The target was an archaeal protein annotated as containing a fluoroacetyl-CoA-specific thioesterase-like domain. Its sequence was: MYMLEIPEGITYTMTFEVSPGDIEDFLSEYGIDVLSTSRLLHYMALAARELLKKYIPADHTSVGYYFEIYHLKPTTIGERVSITAKLIKIDKYKAEFELTVESGNDIVARARHKRRMISVQELLRRVYGV

The site took in a strand running from Val63 to His71, a helix carrying Thr37 to Arg49, and the end of the chain from Arg115 to Val130. We started from this 79-residue minibinder: METPLEKYVKEIEEALDKQMEKVLEAIKNGSKKIKFRLPAPYVPDELNEKIFSKFFGIIAKALFENNRDKGVLYEIEFI

Predicted complex (target, then binder):
Amino acid sequence: MYMLEIPEGITYTMTFEVSPGDIEDFLSEYGIDVLSTSRLLHYMALAARELLKKYIPADHTSVGYYFEIYHLKPTTIGERVSITAKLIKIDKYKAEFELTVESGNDIVARARHKRRMISVQELLRRVYGV
Amino acid sequence: METPLEKYVKEIEEALDKQMEKVLEAIKNGSKKIKFRLPAPYVPDELNEKIFSKFFGIIAKALFENNRDKGVLYEIEFI
């Protein structure tokens, strides 16, 4: 497997606006519309995946194998949220990220995340035995 | 028609459902921290989102770690 050299310290920032589809359903029944941690985890994983996508071959992808998230502050519908993924370590096919999530001047969440870069064929073989 | 990915997702969801009774009982008994393991070599990002969406409440901390031979460990702490 051959991978492009990926410089440590690069970042990728994505922004989204909290929408009704992002809200914790349980709390919404009581009129409390806050971004769910599951949706936040989705966006964080997406940011790290998109950062790597620029450098890996088209027949490769990445899969997460470690996620430690601290969801520090609630956000509500209409808030704009920014996620910055920073590549802090790369070792062959493994990449480690530090993620920071902000809304306005507040830190909403922090995370450490690790992804493995793998060919799509190898992933399919490991998951489905094909 | 069911794709291979859809079939894989169903198998993981069934394994999760078997564990959910114990997890929900722990939450009902006041546990703020839960821990479980899925017997799967990898969990795709989209499926991880679905797994976390099954927990109601505000998650203060979440950890998951893939261990190829032991499955995927989940550790979740609520506010």

Every structure and binding effect here was computed, and none was measured. Each trial modified the baseline, meaning the best design up to that point. The starting binder had no reliably modelled pose, so we could not say what its residues touched.

## Trial 1: positions 5, 46 and 62

We began by changing binder Leu5 to Phe in the first helix, Glu46 to Asp in the second, and Ala62 to Pro in the second strand. The variant ranked lower, and its placement was uncertain too. Proline lacks the backbone NH used in strand pairing, a possible cost that this trial could not isolate.

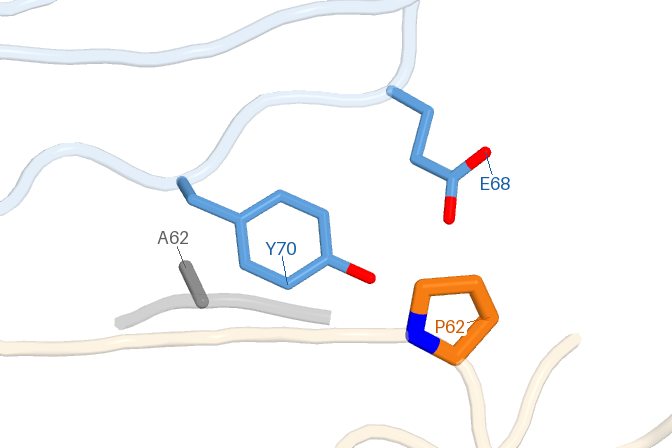
Ala62 to Pro near target Glu68 and Tyr70, with the old binder laid onto the new pose; close-ups show old side chains gray, new ones orange and target residues blue. Dashes in these pictures mark polar contacts in a single prediction; the discussion ignores those that don't recur across predictions.

## Trial 2: positions 8, 49 and 63

Next came binder Tyr8 to Arg and Glu49 to Tyr in the helices, with Leu63 to Tyr in the strand. Together they were expected to reduce affinity. The helices had gained a positive charge and lost a negative one, but without a dependable pose we could not tell whether that mattered.

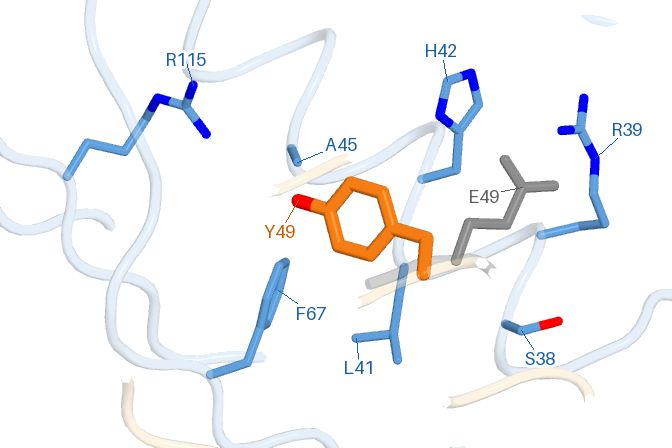
Glu49 to Tyr, with target Ser38, Arg39, Leu41, His42, Ala45, Phe67 and Arg115.

## Trial 3: position 48

Binder Asn48 to His replaced a small amide with a ring in the second helix. This was predicted to be harmful, and there were no trustworthy contacts to explain why.

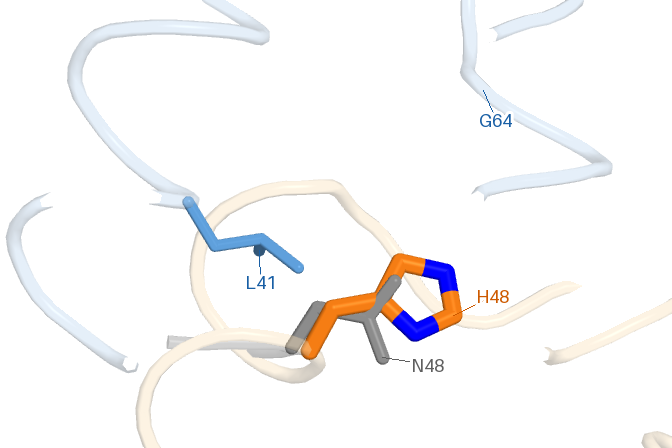
Asn48 to His beside target Leu41 and Gly64.

## Trial 4: positions 8 and 46

Binder Tyr8 to Leu removed an aromatic ring, while Glu46 to Lys reversed a charge. The modelled interaction got weaker, with the pose still unresolved and either substitution possibly responsible.

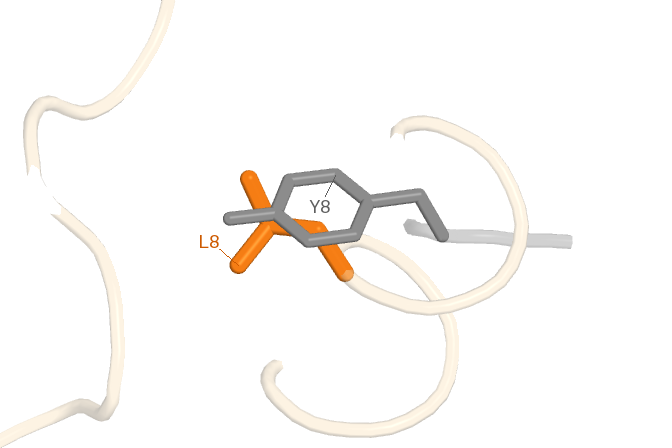
Tyr8 to Leu, with the old binder laid onto the new pose and no target residue close enough to draw.

## Trial 5: positions 5, 60 and 61

Here binder Leu5 to Ile accompanied two strand substitutions, Ala60 to Gly and Lys61 to Glu. The design was predicted to bind more weakly. Glycine can loosen a strand, though no clear pose emerged to test that idea.

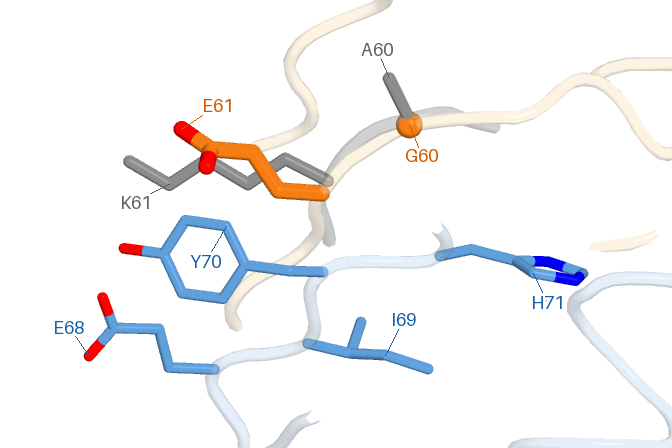
Lys61 to Glu and Ala60 to Gly, with target Glu68, Ile69, Tyr70 and His71.

## Trial 6: positions 4, 53 and 59

We changed binder Pro4 to Ser and Ser53 to Ala in the helices, and Ile59 to Leu in a loop. This combination ranked lower, for reasons its uncertain placement left open.

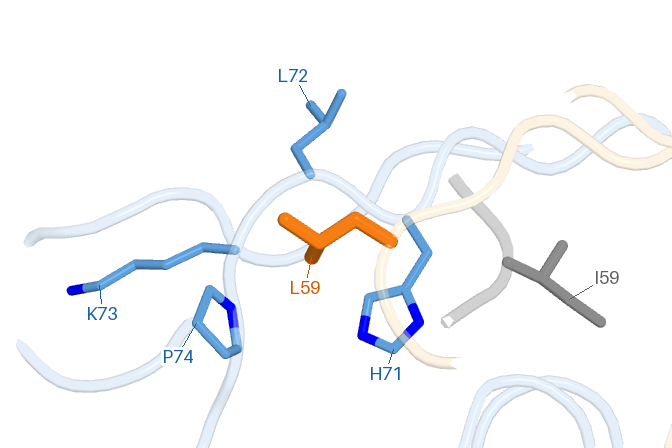
Ile59 to Leu near target His71, Leu72, Lys73 and Pro74, with the old binder laid onto the new pose.

## Trial 7: positions 5, 42 and 59

Binder Leu5 to Tyr and Tyr42 to Trp added aromatic bulk, and Ile59 to Thr made a loop position more polar. The set was expected to reduce affinity, and it yielded no interface we could interpret.

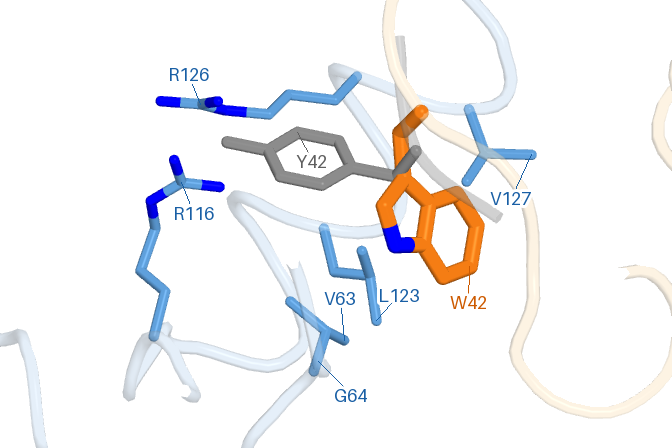
Tyr42 to Trp, with target Val63, Gly64, Arg116, Leu123, Arg126 and Val127.

## Trial 8: positions 8 and 65

Binder Tyr8 to Met and Glu65 to Leu put nonpolar chains in the first helix and second strand. The variant was predicted to bind more weakly, again without a settled pose. The starting design remained the baseline.

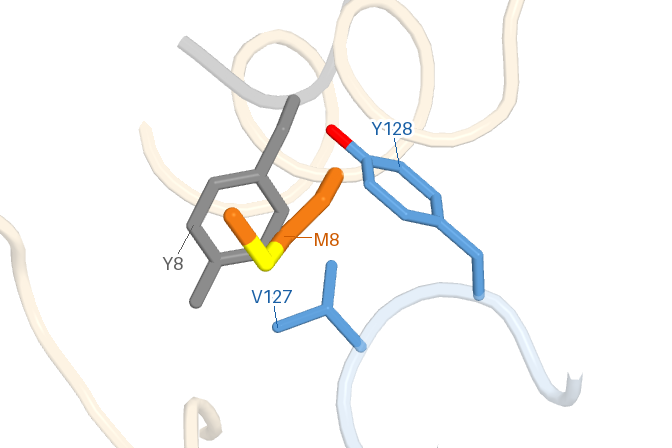
Tyr8 to Met beside target Val127 and Tyr128.

## Trial 9: positions 66 and 68

Binder Asn66 to Ser shortened a strand side chain, and Arg68 to Glu reversed a charge in the following loop. Neither old residue had assignable contacts. The pair was expected to enhance affinity, and it became the baseline.

Now we had a pose to read. Binder Ser66 lay against target Tyr65 and hydrogen-bonded to it, backbone to backbone. Binder Glu68 formed salt bridges with target Arg116 and Arg126. An arginine there would plausibly have been repelled by those positive charges, although the two substitutions shared the credit.

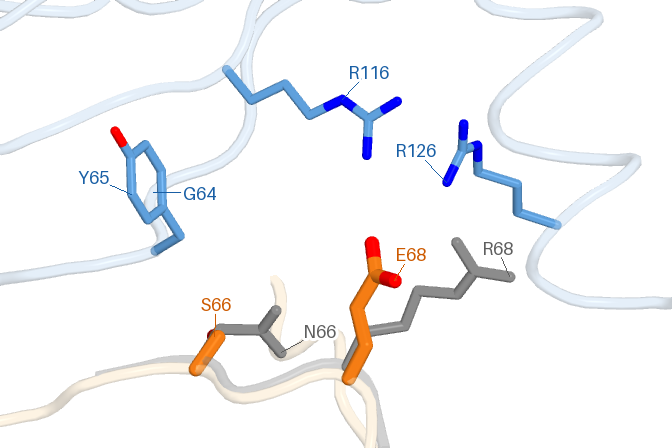
Asn66 to Ser and Arg68 to Glu, with target Gly64, Tyr65, Arg116 and Arg126.

## Trial 10: position 64

We then changed binder Phe64 to Ile. The phenylalanine had rested along target Gly64, Tyr65, Tyr66 and Phe67, pairing its backbone with Phe67. The modelled interaction got much stronger, and we carried the substitution forward.

Ile64 kept that backbone bond and packed against target Leu41 and Phe67. Elsewhere, binder Tyr42 left target Arg126 and met Val63, while binder Lys61 lost its packing against target Glu68. Isoleucine favors strands, and its compact shape may have seated better between the target's strand and helix.

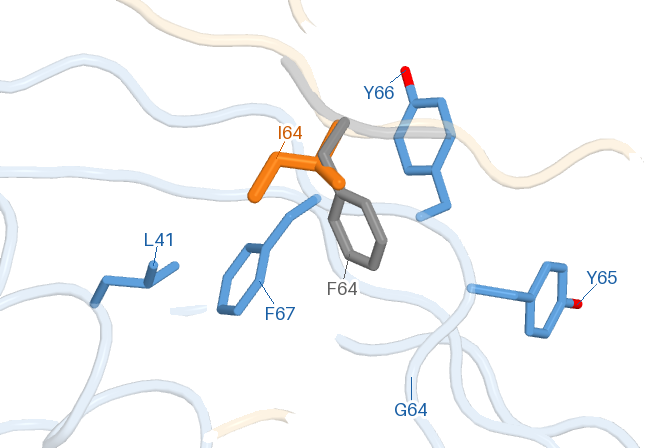
Phe64 to Ile, with target Leu41, Gly64, Tyr65, Tyr66 and Phe67.

## Trial 11: positions 42 and 45

This trial combined binder Tyr42 to Leu with Asp45 to Ser. The loop tyrosine had touched target Val63 and Val127. The helical aspartate had sat against target Ala45, forming salt bridges with Arg49 and Arg115.

The variant ranked far lower and was dropped. It could no longer be placed reliably. Losing the acid that faced those arginines was a plausible cause, but so was losing the ring.

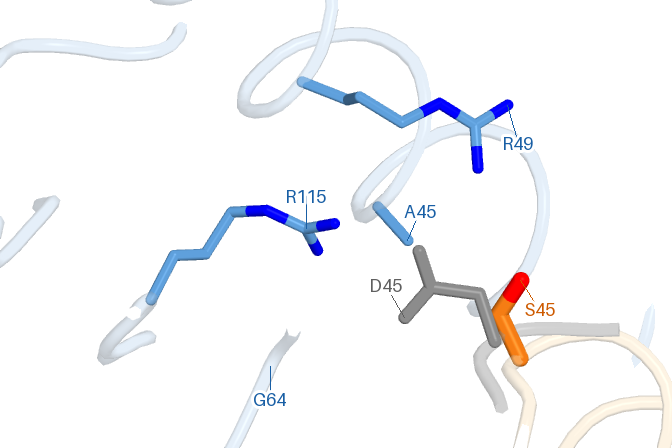
Asp45 to Ser near target Ala45, Arg49, Gly64 and Arg115, with the variant laid onto the earlier design's pose.

## Trial 12: position 5

Binder Leu5 to Ile now came on its own. The leucine had made a hydrogen bond, involving backbone, with target Tyr128. The substitution was predicted to be harmless but no real gain, so the baseline stood. Ile5 only grazed Tyr128, suggesting that this spot tolerated a modest change of shape.

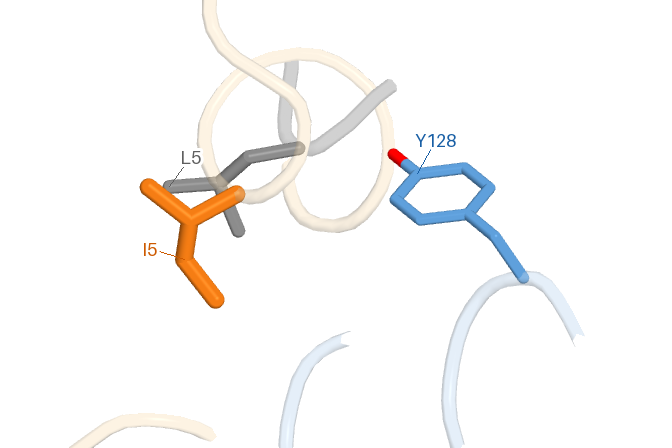
Leu5 to Ile beside target Tyr128.

## Trial 13: position 49

Next we changed binder Glu49 to Leu. The glutamate had packed against target Ser38 and His42, hydrogen-bonded to His42 and formed a salt bridge with Arg39.

The design was predicted to bind far more weakly, and we kept the glutamate. With leucine the pose became unreliable. This polar patch probably needed a negative partner, which neither leucine nor the tyrosine of trial 2 could supply.

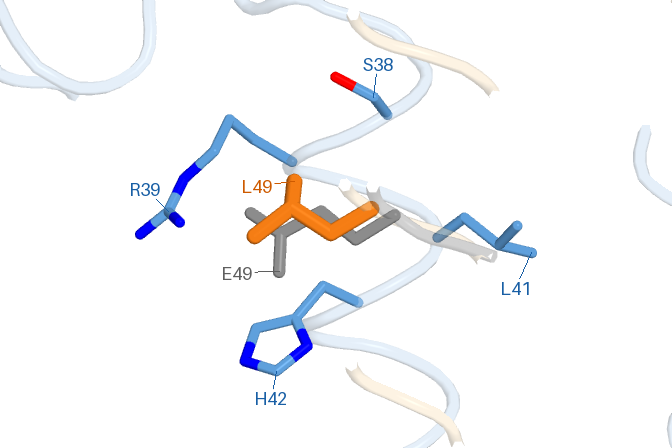
Glu49 to Leu, with target Ser38, Arg39, Leu41 and His42.

## Trial 14: position 62

Binder Ala62 to Tyr enlarged a strand residue whose contact had been a backbone pairing with target Ile69. This was predicted to be very harmful, and the alanine stayed.

Tyr62 actually preserved the pairing, packed against target Thr37 and Ile69, and hydrogen-bonded to Thr37. Binder Lys61 also gained packing and a salt bridge with target Glu68. However, binder Ile59 lost target Thr37, and binder Ile64 lost target Leu41. The ring may have crowded its neighbors away from the target's helix, so added contacts did not mean a better fit.

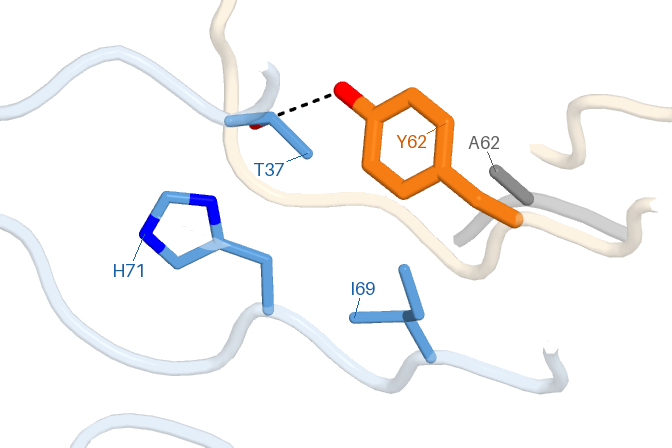
Ala62 to Tyr, with target Thr37, Ile69 and His71.

## Trial 15: positions 52, 58 and 67

We combined binder Phe52 to Leu, Ile58 to Ala and Asn67 to Asp. The helical phenylalanine had touched target Ser38 and Leu41, the loop isoleucine had touched target Leu27, and the strand asparagine had no consistent partner. The variant was predicted to bind more tightly and became the baseline.

Leu52 kept its predecessor's contacts and added target Thr37, while Ala58 and Asp67 made no lasting contact. Binder Asn48 now met target Leu41, which binder Ile64 left, and binder Glu49 lost its hydrogen bond to target His42. Binder Tyr8 gained target Tyr128 as binder Pro4 moved from it to Val130. A smaller residue at 52 may have let the helices settle together, but no substitution was tested alone.

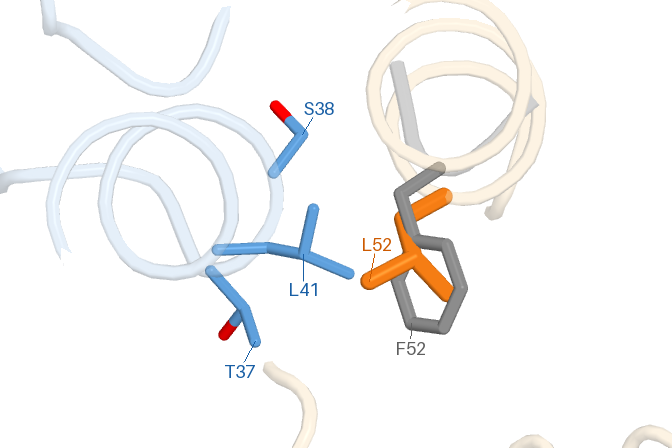
Phe52 to Leu, with target Thr37, Ser38 and Leu41.

## Trial 16: positions 8 and 63

Binder Tyr8 to Leu was paired with Leu63 to Val. The tyrosine had packed against target Val127 and Tyr128, and the leucine against target Tyr66 and Glu68. The modelled interaction got weaker, leaving the baseline unchanged.

Val63 retained the same partners, but Leu8 reached only Val127. Binder Leu5 also lost its packing on target Tyr128, while binder Pro4 shifted back there from Val130. Poorer coverage of Tyr128 may have contributed, though the shorter valine could have mattered too.

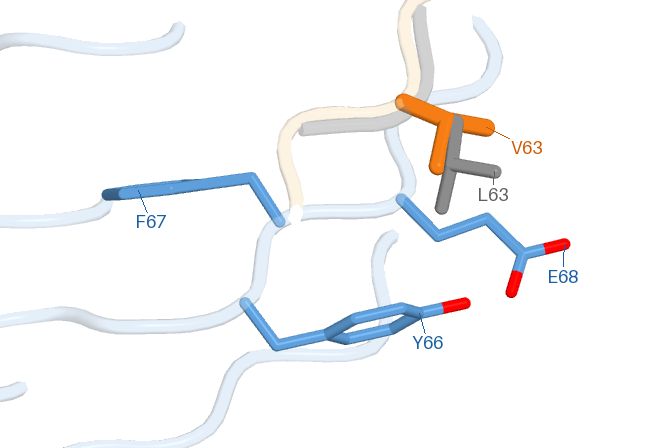
Leu63 to Val, with target Tyr66, Phe67 and Glu68.

## The resulting design

The best design came from trial 15. It carried Phe52 to Leu, Ile58 to Ala, Phe64 to Ile, Asn66 to Ser, Asn67 to Asp and Arg68 to Glu. It ranked far higher than the start and had a confidently predicted interface.

Its sequence was: METPLEKYVKEIEEALDKQMEKVLEAIKNGSKKIKFRLPAPYVPDELNEKILSKFFGAIAKALIESDEDKGVLYEIEFI

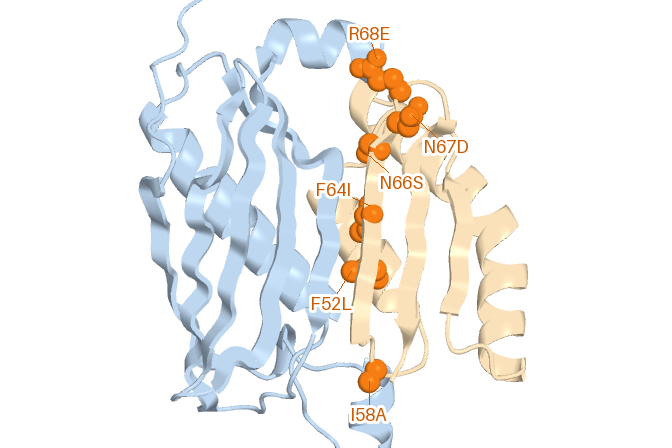
The final complex, with the target pale blue, the binder pale orange and side chains that differ from the start as orange spheres.

So what did this target want? The predictions favored a paired strand, with binder Ala60, Ala62, Ile64 and Ser66 bonding through their backbones to target His71, Ile69, Phe67 and Tyr65. A small side chain suited position 62, and a compact, branched one suited 64.

They also favored acids opposite the target's arginines: binder Glu49 at Arg39, Asp45 at Arg49 and Arg115, Glu46 at Arg49, and Glu68 at Arg116 and Arg126. Only Glu49 was tested by itself.

Nonpolar packing completed the modelled interface. Binder Leu52 lay against target Thr37, Ser38 and Leu41, and binder Phe56 against target Phe26. Binder Tyr42 covered target Val63, Leu123 and Val127, and binder Tyr8 covered target Val127 and Tyr128. The clearest things to avoid, in these predictions, were bulky rings at binder positions 62 and 64 and loss of the acid at 49. With less certainty, they also argued against a positive charge at 68 and against removing Asp45 or either of those binder tyrosines.